How does a binder hold a surface that is partly oily and partly polar? On the putative sulfurtransferase DsrE, the site combines hydrophobic side chains from a helix and neighbouring strands with backbone hydrogen-bonding groups and an acidic loop. Covering such a surface displaces water, whose hydrogen bonds need replacing.

The binder is a nanobody, numbered sequentially rather than by an antibody scheme. All structures and outcomes here are computed, and none has been measured. Each step modifies the best design so far, called the parent.

Target sequence: MAKLGILLTLGPFQFENWETASNVANAALDKGHEVQMFFYLDGVYNPIKCQTFPDWSVLPKDRFAELVKKGANIIACGVCVNARGLEKGKDYIDGVTVGGLPDFAQIMSEVDSLVTL

Starting nanobody: QVQLQESGGGLVQPGSSLRLSCAASGFTFSKYTMHWVRQAPGKGPEWVSIIFPYPGLINYATSVKGRFSISRDNPSKTLYLQMNSLRPEDSAVYYCARPADPYIIHGKHLDYAYRGQGTQVTVSS

This is the structural model for those sequences.
């Protein structure tokens, strides 16, 4: 059993890094590994619940909701959230917590590898 | 290639400050996470600080937190370490380091694929 960290800094509007991140996280969970995710900068847009992409069959919110159900620990940086006008209870799917740089420091100290996306 | 050159070390008294610099070349500095690492005589390398290529994402070893400050200047391709309130146990050769992979950072492994020659910091009465 390993501990995987994922730092996601890019939003879902122009980039598909959320898809890569969720695929890696899902594969790790299926193998019985622990997954800890930290959303930073525009990455904090990924788990917003009001998403509409008419040409897409799968949305970022759905992927991250599934990861939460599978036991992933997902933290969004509160400064980044506030700077973008987001509010956890209003804008986010259930199970995503809001934290800060101390939470990221703890993730770094606990995980065996950190993938930055 | 990749070249890293540290400077700014010296012999100082306890409580003093020093600012280390690391000049980088041969790679796209602005896209890489950078580290400071130190090595005292007869000891293995000790991680000191990390700075990501994203604003505000910085961390420190507990032994230096609150006293040391890492920063970078991407236009000049320079990494800095401001060391305040220096103690005798901070005496070491200080290296700046770049990981082998820009995307994968191994938290339990000291991933210092590239480092410079080091700069000596000596803190003594």
């Amino acid at each position: 059993m390993a501990k995987l960290g994922i730092l996601l800094t890019l939003g879902p509007f122009q980039f598909e890094n959320w898809e890569t991140a969720s695929n890696v996280a899902n594969a790790a969970l299926d193998k019985g590994h622990e997954v800890q995710m930290f959303f930073y900068l525009d990455g904090v847009y990924n788990p917003i619940k009001c998403q509409t992409f008419p040409d897409w069959s799968v949305l970022p919110k759905d992927r991250f909701a599934e990861l939460v159900k599978k036991g992933a620990n997902i933290i969004a940086c509160g400064v980044c959230v506030n700077a973008r006008g987001l509010e956890k209870g209003k804008d986010y799917i259930d199970g995503v917590t809001v934290g800060g740089l101390p939470d990221f420091a703890q993730i770094m100290s606990e995980v065996d590898s950190l993938v930055t996306l | 290639q990749v070249q890293l050159q540290e400077s700014g070390g010296g012999l100082v008294q306890p409580g003093s400050s020093l600012r280390l610099s690391c000049a980088a070349s041969g790679f796209t500095f602005s896209k890489y996470t950078m580290h400071w690492v130190r090595q005292a005589p007869g000891k293995g390398p000790e991680w000191v600080s990390i700075i990501f290529p994203y604003p505000g994402l910085i961390n420190y070893a507990t032994s230096v937190k609150g006293r040391f400050s890492i920063s970078r200047d991407n236009p000049s391709k320079t990494l800095y370490l401001q060391m305040n309130s220096l103690r005798p146990e901070d005496s070491a050769v200080y290296y700046c380091a770049r990981p082998a992979d820009p995307y994968i950072i191994h938290g339990k492994h000291l991933d210092y694929a590239y480092r410079g020659q080091g700069t000596q910091v000596t803190v003594s009465s």

Initially, the binder's CDR2 loop lies against target residues including L7, Y40, F104 and M108, while CDR3 runs along target residues D112 to T116.

## Step 1: position 52

Problem: Does F to L at position 52 weaken or strengthen association with the target?

Solution: It greatly strengthens predicted association, and the variant becomes the parent. In CDR2, phenylalanine touches target L7, F104, M108 and L114, whereas leucine keeps only F104. However, binder Y54 gains a hydrogen bond to target T116, and binder N59 meets target M108. The smaller side chain may let its neighbours settle closer.

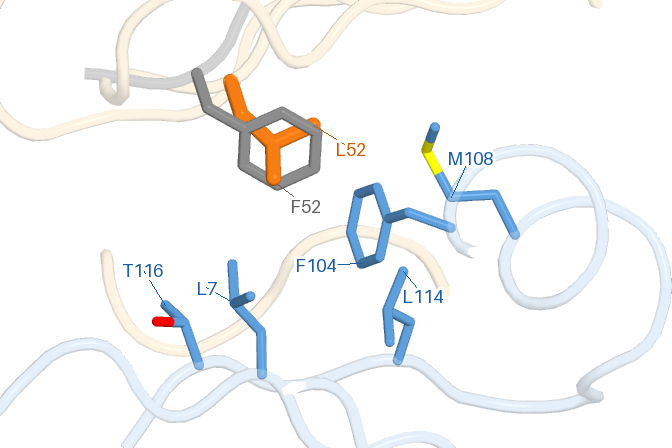
F to L at position 52, with the old side chain gray, the new one orange, and target L7, F104, M108, L114 and T116 blue. The close-ups each come from a single predicted structure, whose polar contacts are dashed; only those that persist from model to model count as bonds in the text.

## Step 2: positions 54, 103 and 107

Problem: Are Y to R at position 54, Y to E at position 103 and G to A at position 107 likely to make the binder stickier?

Solution: No, it is predicted to be far less sticky. Binder R54 reaches target T9 and L41 but gives up the tyrosine's contacts with L7, Y40 and T116. In CDR3, E103 keeps its backbone bond and A107 gains one, while I105 loses packing. A charge beside hydrophobic residues may be costly, though no substitution is isolated.

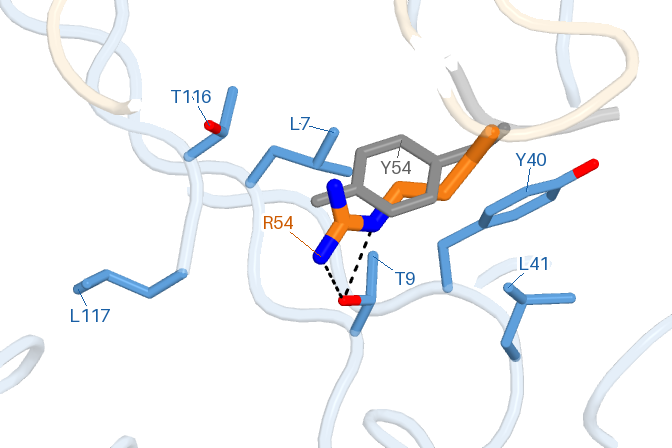
Y to R at position 54, among target L7, T9, Y40, L41 and T116.

## Step 3: position 102

Problem: Does P to I at position 102 reduce affinity?

Solution: Yes, predicted affinity falls sharply. This CDR3 proline only grazes target T116, yet the variant cannot be placed reliably on the target. Proline's rigidity may support the loop in this parent, but the contacts offer no explanation.

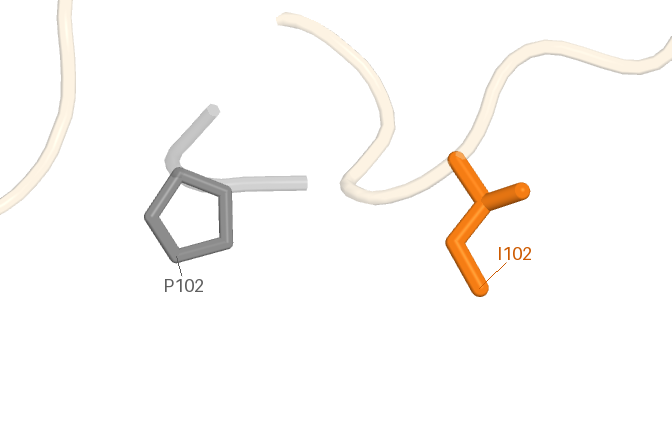
P to I at position 102, overlaid on the parent's pose, with no target residue near enough to draw.

## Step 4: positions 52 and 106

Problem: In which direction do L to F at position 52 and H to P at position 106 shift affinity?

Solution: Downward, in the prediction. Binder H106 hydrogen-bonds to the backbone of target M108 and L114, and proline, which lacks a backbone NH, makes neither bond. The restored phenylalanine reaches target L7 and L114, but binder Y54 loses target T116. New CDR3 bonds to target V111 and D112 apparently do not compensate.

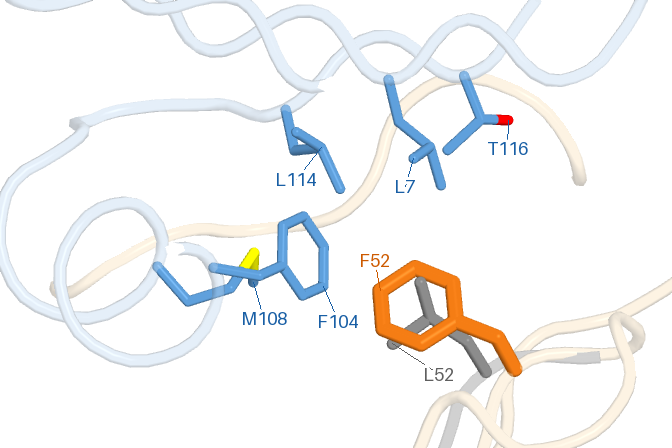
L to F at position 52, beside target L7, F104, M108 and L114.

## Step 5: position 104

Problem: Does I to F at position 104 weaken or strengthen association?

Solution: It weakens modelled association severely. The CDR3 isoleucine makes only glancing contact with target L114, and with phenylalanine no dependable binding arrangement emerges. The ring may disturb this version of the loop, though the contacts cannot show why.

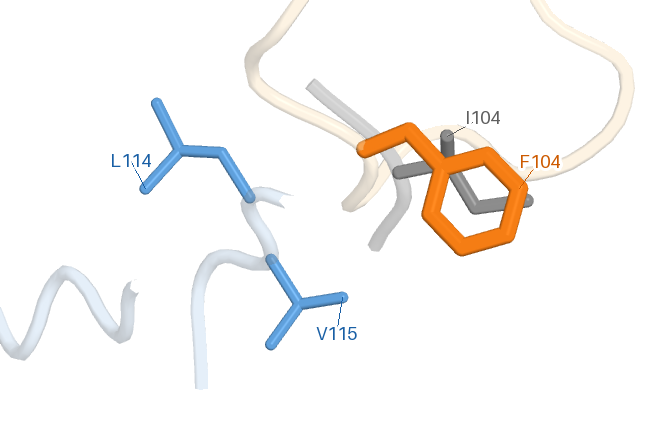
I to F at position 104, overlaid on the parent's pose near target L114 and V115.

## Step 6: positions 103 and 106

Problem: Are Y to F at position 103 and H to R at position 106 likely to make the binder stickier?

Solution: No, it is expected to be less sticky. Binder F103 preserves the backbone bond to target T116. Arginine, however, loses the histidine's bonds to target M108 and L114 and its packing against V111 and L114, making binder position 106 the likelier cause.

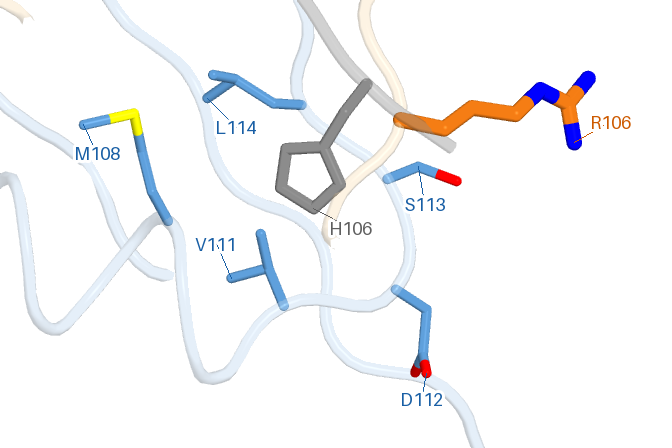
H to R at position 106, near target M108, V111, D112, S113 and L114.

## Step 7: positions 103 and 107

Problem: Do Y to F at position 103 and G to I at position 107 reduce affinity?

Solution: No, predicted affinity increases, and both substitutions carry forward. Where glycine scarcely meets the target, isoleucine rests against target V111, D112 and S113 and forms a backbone bond with D112. Binder N59 and H106 gain bonds to target S109 and S113 respectively, although binder Y54 loses target T116. Since binder position 103 keeps the same contact, added packing at 107 is the more plausible source of the gain.

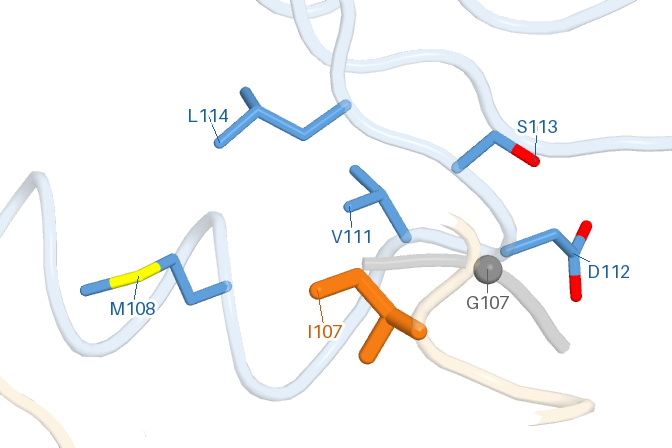
G to I at position 107, near target M108, V111, D112, S113 and L114.

## Step 8: position 54

Problem: Which way does Y to F at position 54 shift affinity?

Solution: Neither way; computed affinity is about the same, and the parent stays. Both rings lie against target L7, T9 and Y40, suggesting that the tyrosine hydroxyl adds little here.

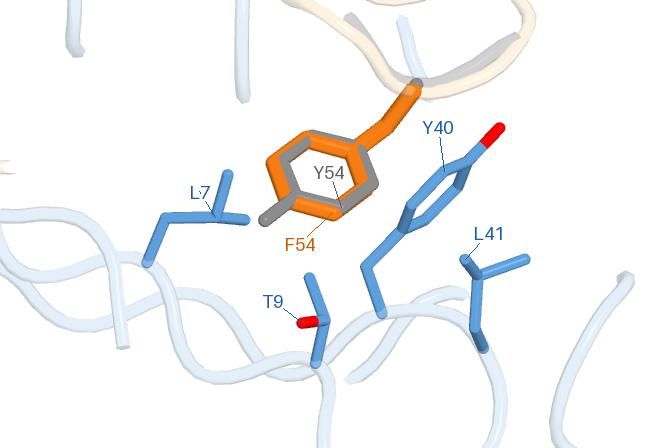
Y to F at position 54, beside target L7, T9, Y40 and L41.

## Step 9: position 52

Problem: Does L to F at position 52, on its own, weaken or strengthen association?

Solution: It weakens predicted association. The ring adds contacts with target L7, M108 and L114, but binder N59 loses its bonds to target A105 and S109 and its packing against M108. As in step 1, bulk here seems to come at the neighbours' expense.

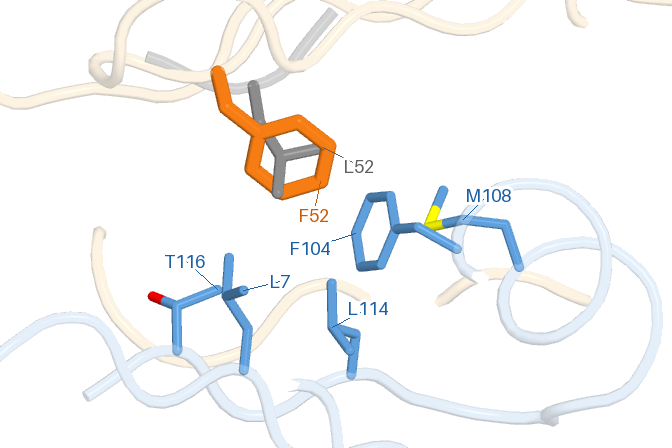
L to F at position 52, among target L7, F104, M108 and L114.

## Step 10: positions 103 and 104

Problem: Are F to Y at position 103 and I to F at position 104 likely to make the binder stickier?

Solution: No, predicted binding is essentially unchanged, so neither is kept. Binder Y103 retains the backbone bond to target T116, and binder F104 settles against target S113 and V115, while binder H106 loses its bond to target S113. The contrast with step 5 suggests that tolerance of this ring depends on the surrounding loop.

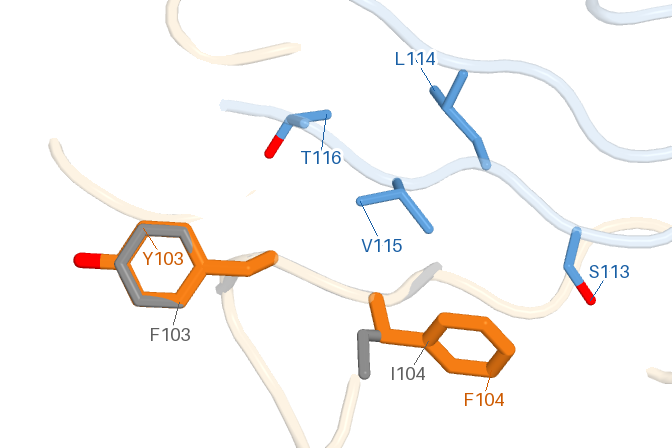
F to Y at position 103 and I to F at position 104, along target S113 to T116.

## Step 11: position 104

Problem: Does I to S at position 104 reduce affinity?

Solution: Yes, modelled affinity decreases. Neither side chain makes much contact, but neighbouring binder I105 stops packing against target L114. Isoleucine favors an extended backbone, so it may hold this stretch in place better than small, polar serine.

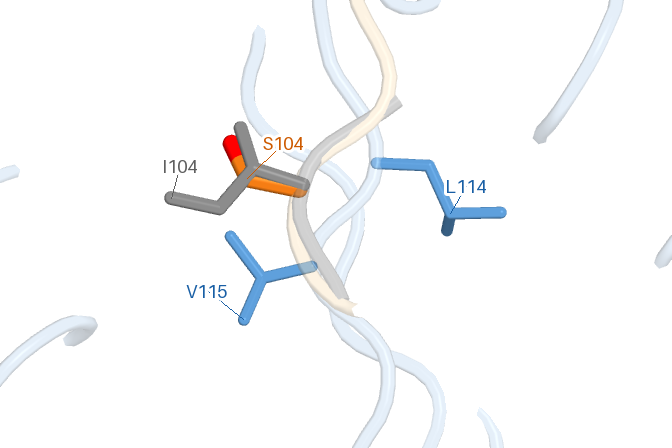
I to S at position 104, near target L114 and V115.

## Step 12: positions 106, 107 and 108

Problem: In which direction do H to L at position 106, I to S at position 107 and K to R at position 108 shift affinity?

Solution: In neither; predicted affinity holds level, and the parent remains. Binder L106 nestles against target M108, S113 and L114, and binder R108 bonds to the backbone of target S109 and V111. Meanwhile, the isoleucine's packing, the lysine's salt bridge to target D112 and binder N59's hydrogen bonds disappear. Gains and losses appear to cancel.

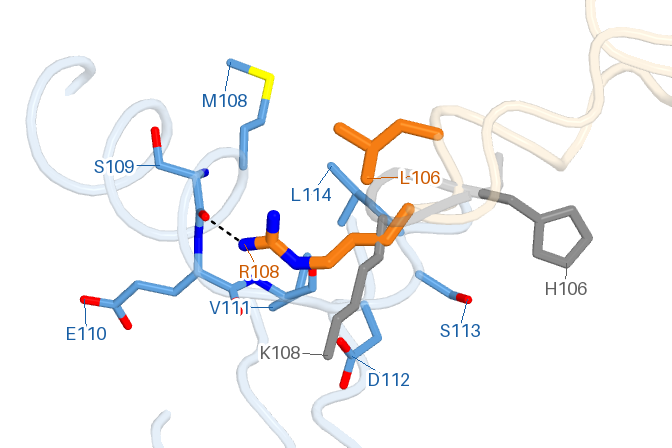
K to R at position 108 and H to L at position 106, along target M108 to L114.

## Step 13: positions 102, 104 and 107

Problem: Do P to I at position 102, I to F at position 104 and I to L at position 107 weaken or strengthen association?

Solution: They strengthen predicted association, and all three enter the parent. Binder L107 keeps the backbone bond to target D112 while moving its packing to target M108 and L114, good hydrophobic partners for leucine. Binder F104 covers target S113 and V115, and binder I102 preserves a backbone bond to target T116. Two of these substitutions fare very poorly alone in an earlier parent, so context seems to matter, and none can take sole credit.

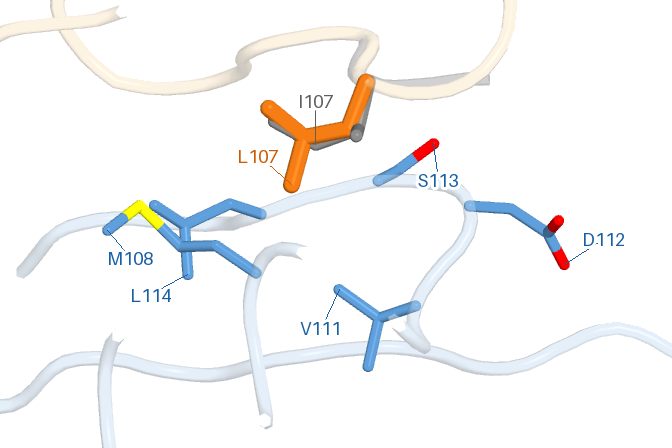
I to L at position 107, beside target M108, V111, D112, S113 and L114.

## Step 14: positions 59 and 105

Problem: Are N to G at position 59 and I to L at position 105 likely to make the binder stickier?

Solution: No, it is predicted to be much less sticky. Binder N59 grips the target helix, hydrogen-bonding to the A105 backbone and S109 and leaning on M108. Glycine has no side chain to do this. Binder L105 retains the backbone bond to target L114, so losing the asparagine is the likelier cause.

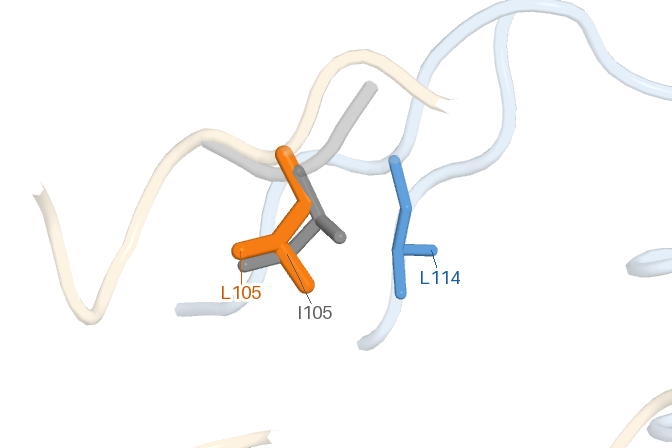
I to L at position 105, next to target L114.

## Step 15: position 58

Problem: Does I to L at position 58 reduce affinity?

Solution: No, computed affinity seems steady, and the parent is retained. Either residue at this CDR2 position merely brushes target A105 and M108, so there is probably little to gain or lose.

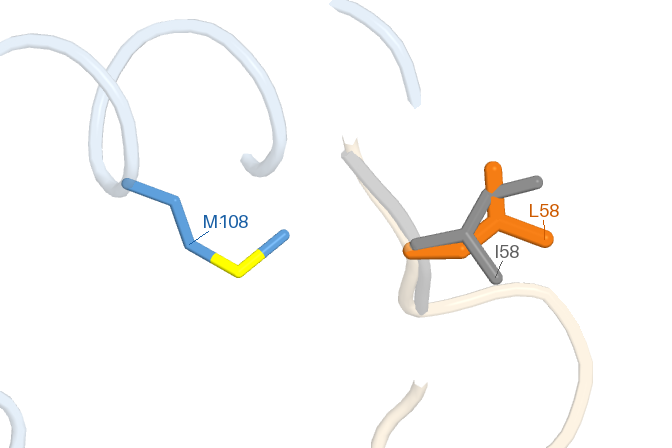
I to L at position 58, near target M108.

## Step 16: position 107

Problem: Which way does L to E at position 107 shift affinity?

Solution: Steeply downward, according to the prediction. Leucine sits against target M108 and L114 and bonds to the D112 backbone, whereas glutamate finds no lasting contact. Its negative charge is probably ill suited to a hydrophobic patch beside an aspartate.

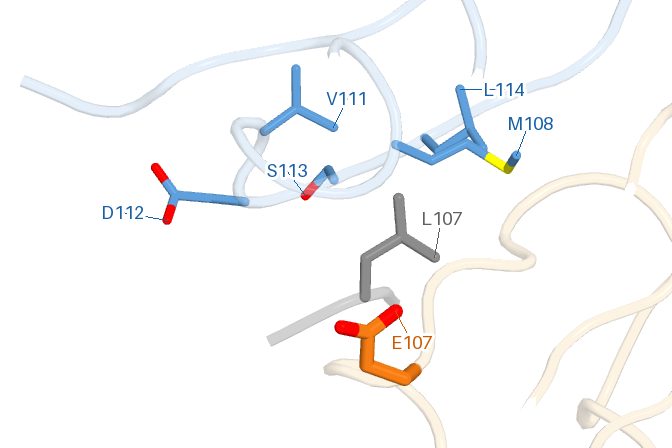
L to E at position 107, near target M108, V111, D112, S113 and L114.

## Step 17: positions 57 and 108

Problem: Do L to Y at position 57 and K to T at position 108 weaken or strengthen association?

Solution: They greatly weaken modelled association. In the parent, binder L57 fits against target L7, Y40 and F104, and binder K108 engages target S109, V111 and D112. Tyrosine may be too bulky or threonine too short, but the variant's placement is too uncertain to tell.

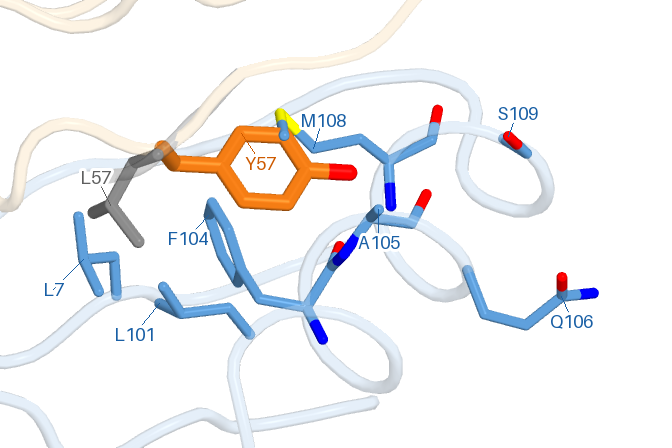
L to Y at position 57, overlaid on the parent's pose near target L7, L101, F104, A105 and M108.

## Step 18: positions 54, 57 and 104

Problem: Are Y to L at position 54, L to V at position 57 and F to L at position 104 likely to make the binder stickier?

Solution: No, it is expected to be far less sticky. The parent's Y54 and L57 share target L7 and Y40, while its F104 covers target S113 and V115. Shrinking all three may leave gaps, although no trustworthy model of the complex is available to confirm this.

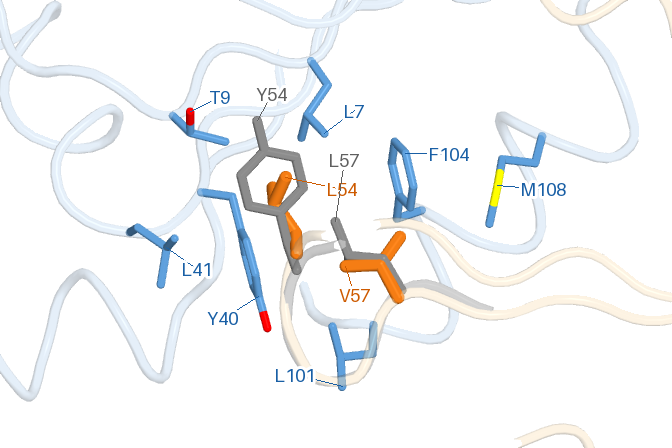
Y to L at position 54 and L to V at position 57, overlaid on the parent's pose near target L7, T9, Y40 and F104.

## What the target wants

The best design comes from step 13 and is predicted to bind far better than the start. It carries the new residues L52, I102, F103, F104 and L107.

Final nanobody: QVQLQESGGGLVQPGSSLRLSCAASGFTFSKYTMHWVRQAPGKGPEWVSIILPYPGLINYATSVKGRFSISRDNPSKTLYLQMNSLRPEDSAVYYCARPADIFFIHLKHLDYAYRGQGTQVTVSS

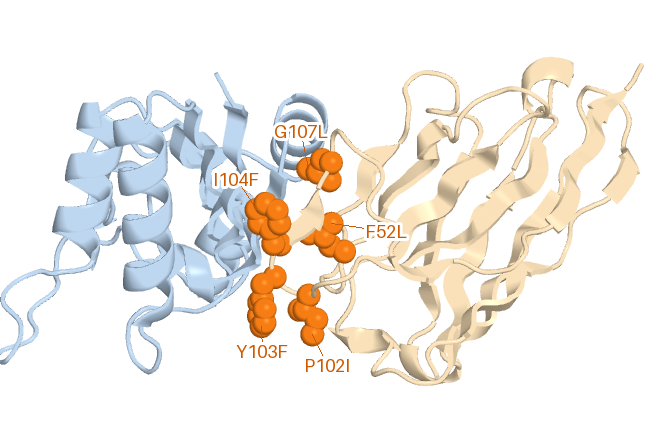
The final complex, with the target pale blue, the binder pale orange, and side chains that differ from the start as orange spheres.

In CDR2, the predictions favor closely fitted hydrophobic side chains: leucine at 52 against target F104, an aromatic ring at 54 against target L7, T9 and Y40, and the retained leucine at 57. They also favor keeping asparagine at 59 to hydrogen-bond with the target helix, though the evidence for 57 and 59 comes from combined substitutions.

In CDR3, they favor backbone pairing with target D112, L114 and T116, supplied by binder positions 103, 105, 107 and 108. Leucine at 107 supports this by covering target M108 and L114. Binder position 103 accepts tyrosine or phenylalanine, while isoleucine at 102 and phenylalanine at 104 are tolerated only in the variants that also have a large hydrophobic residue at 107.

The predictions argue against phenylalanine at 52, serine at 104 and glutamate at 107, and more tentatively against a charge at 54, a change of size at 57, or proline or arginine at 106. Overall, they favor side chains that fit while letting their neighbours keep their own contacts.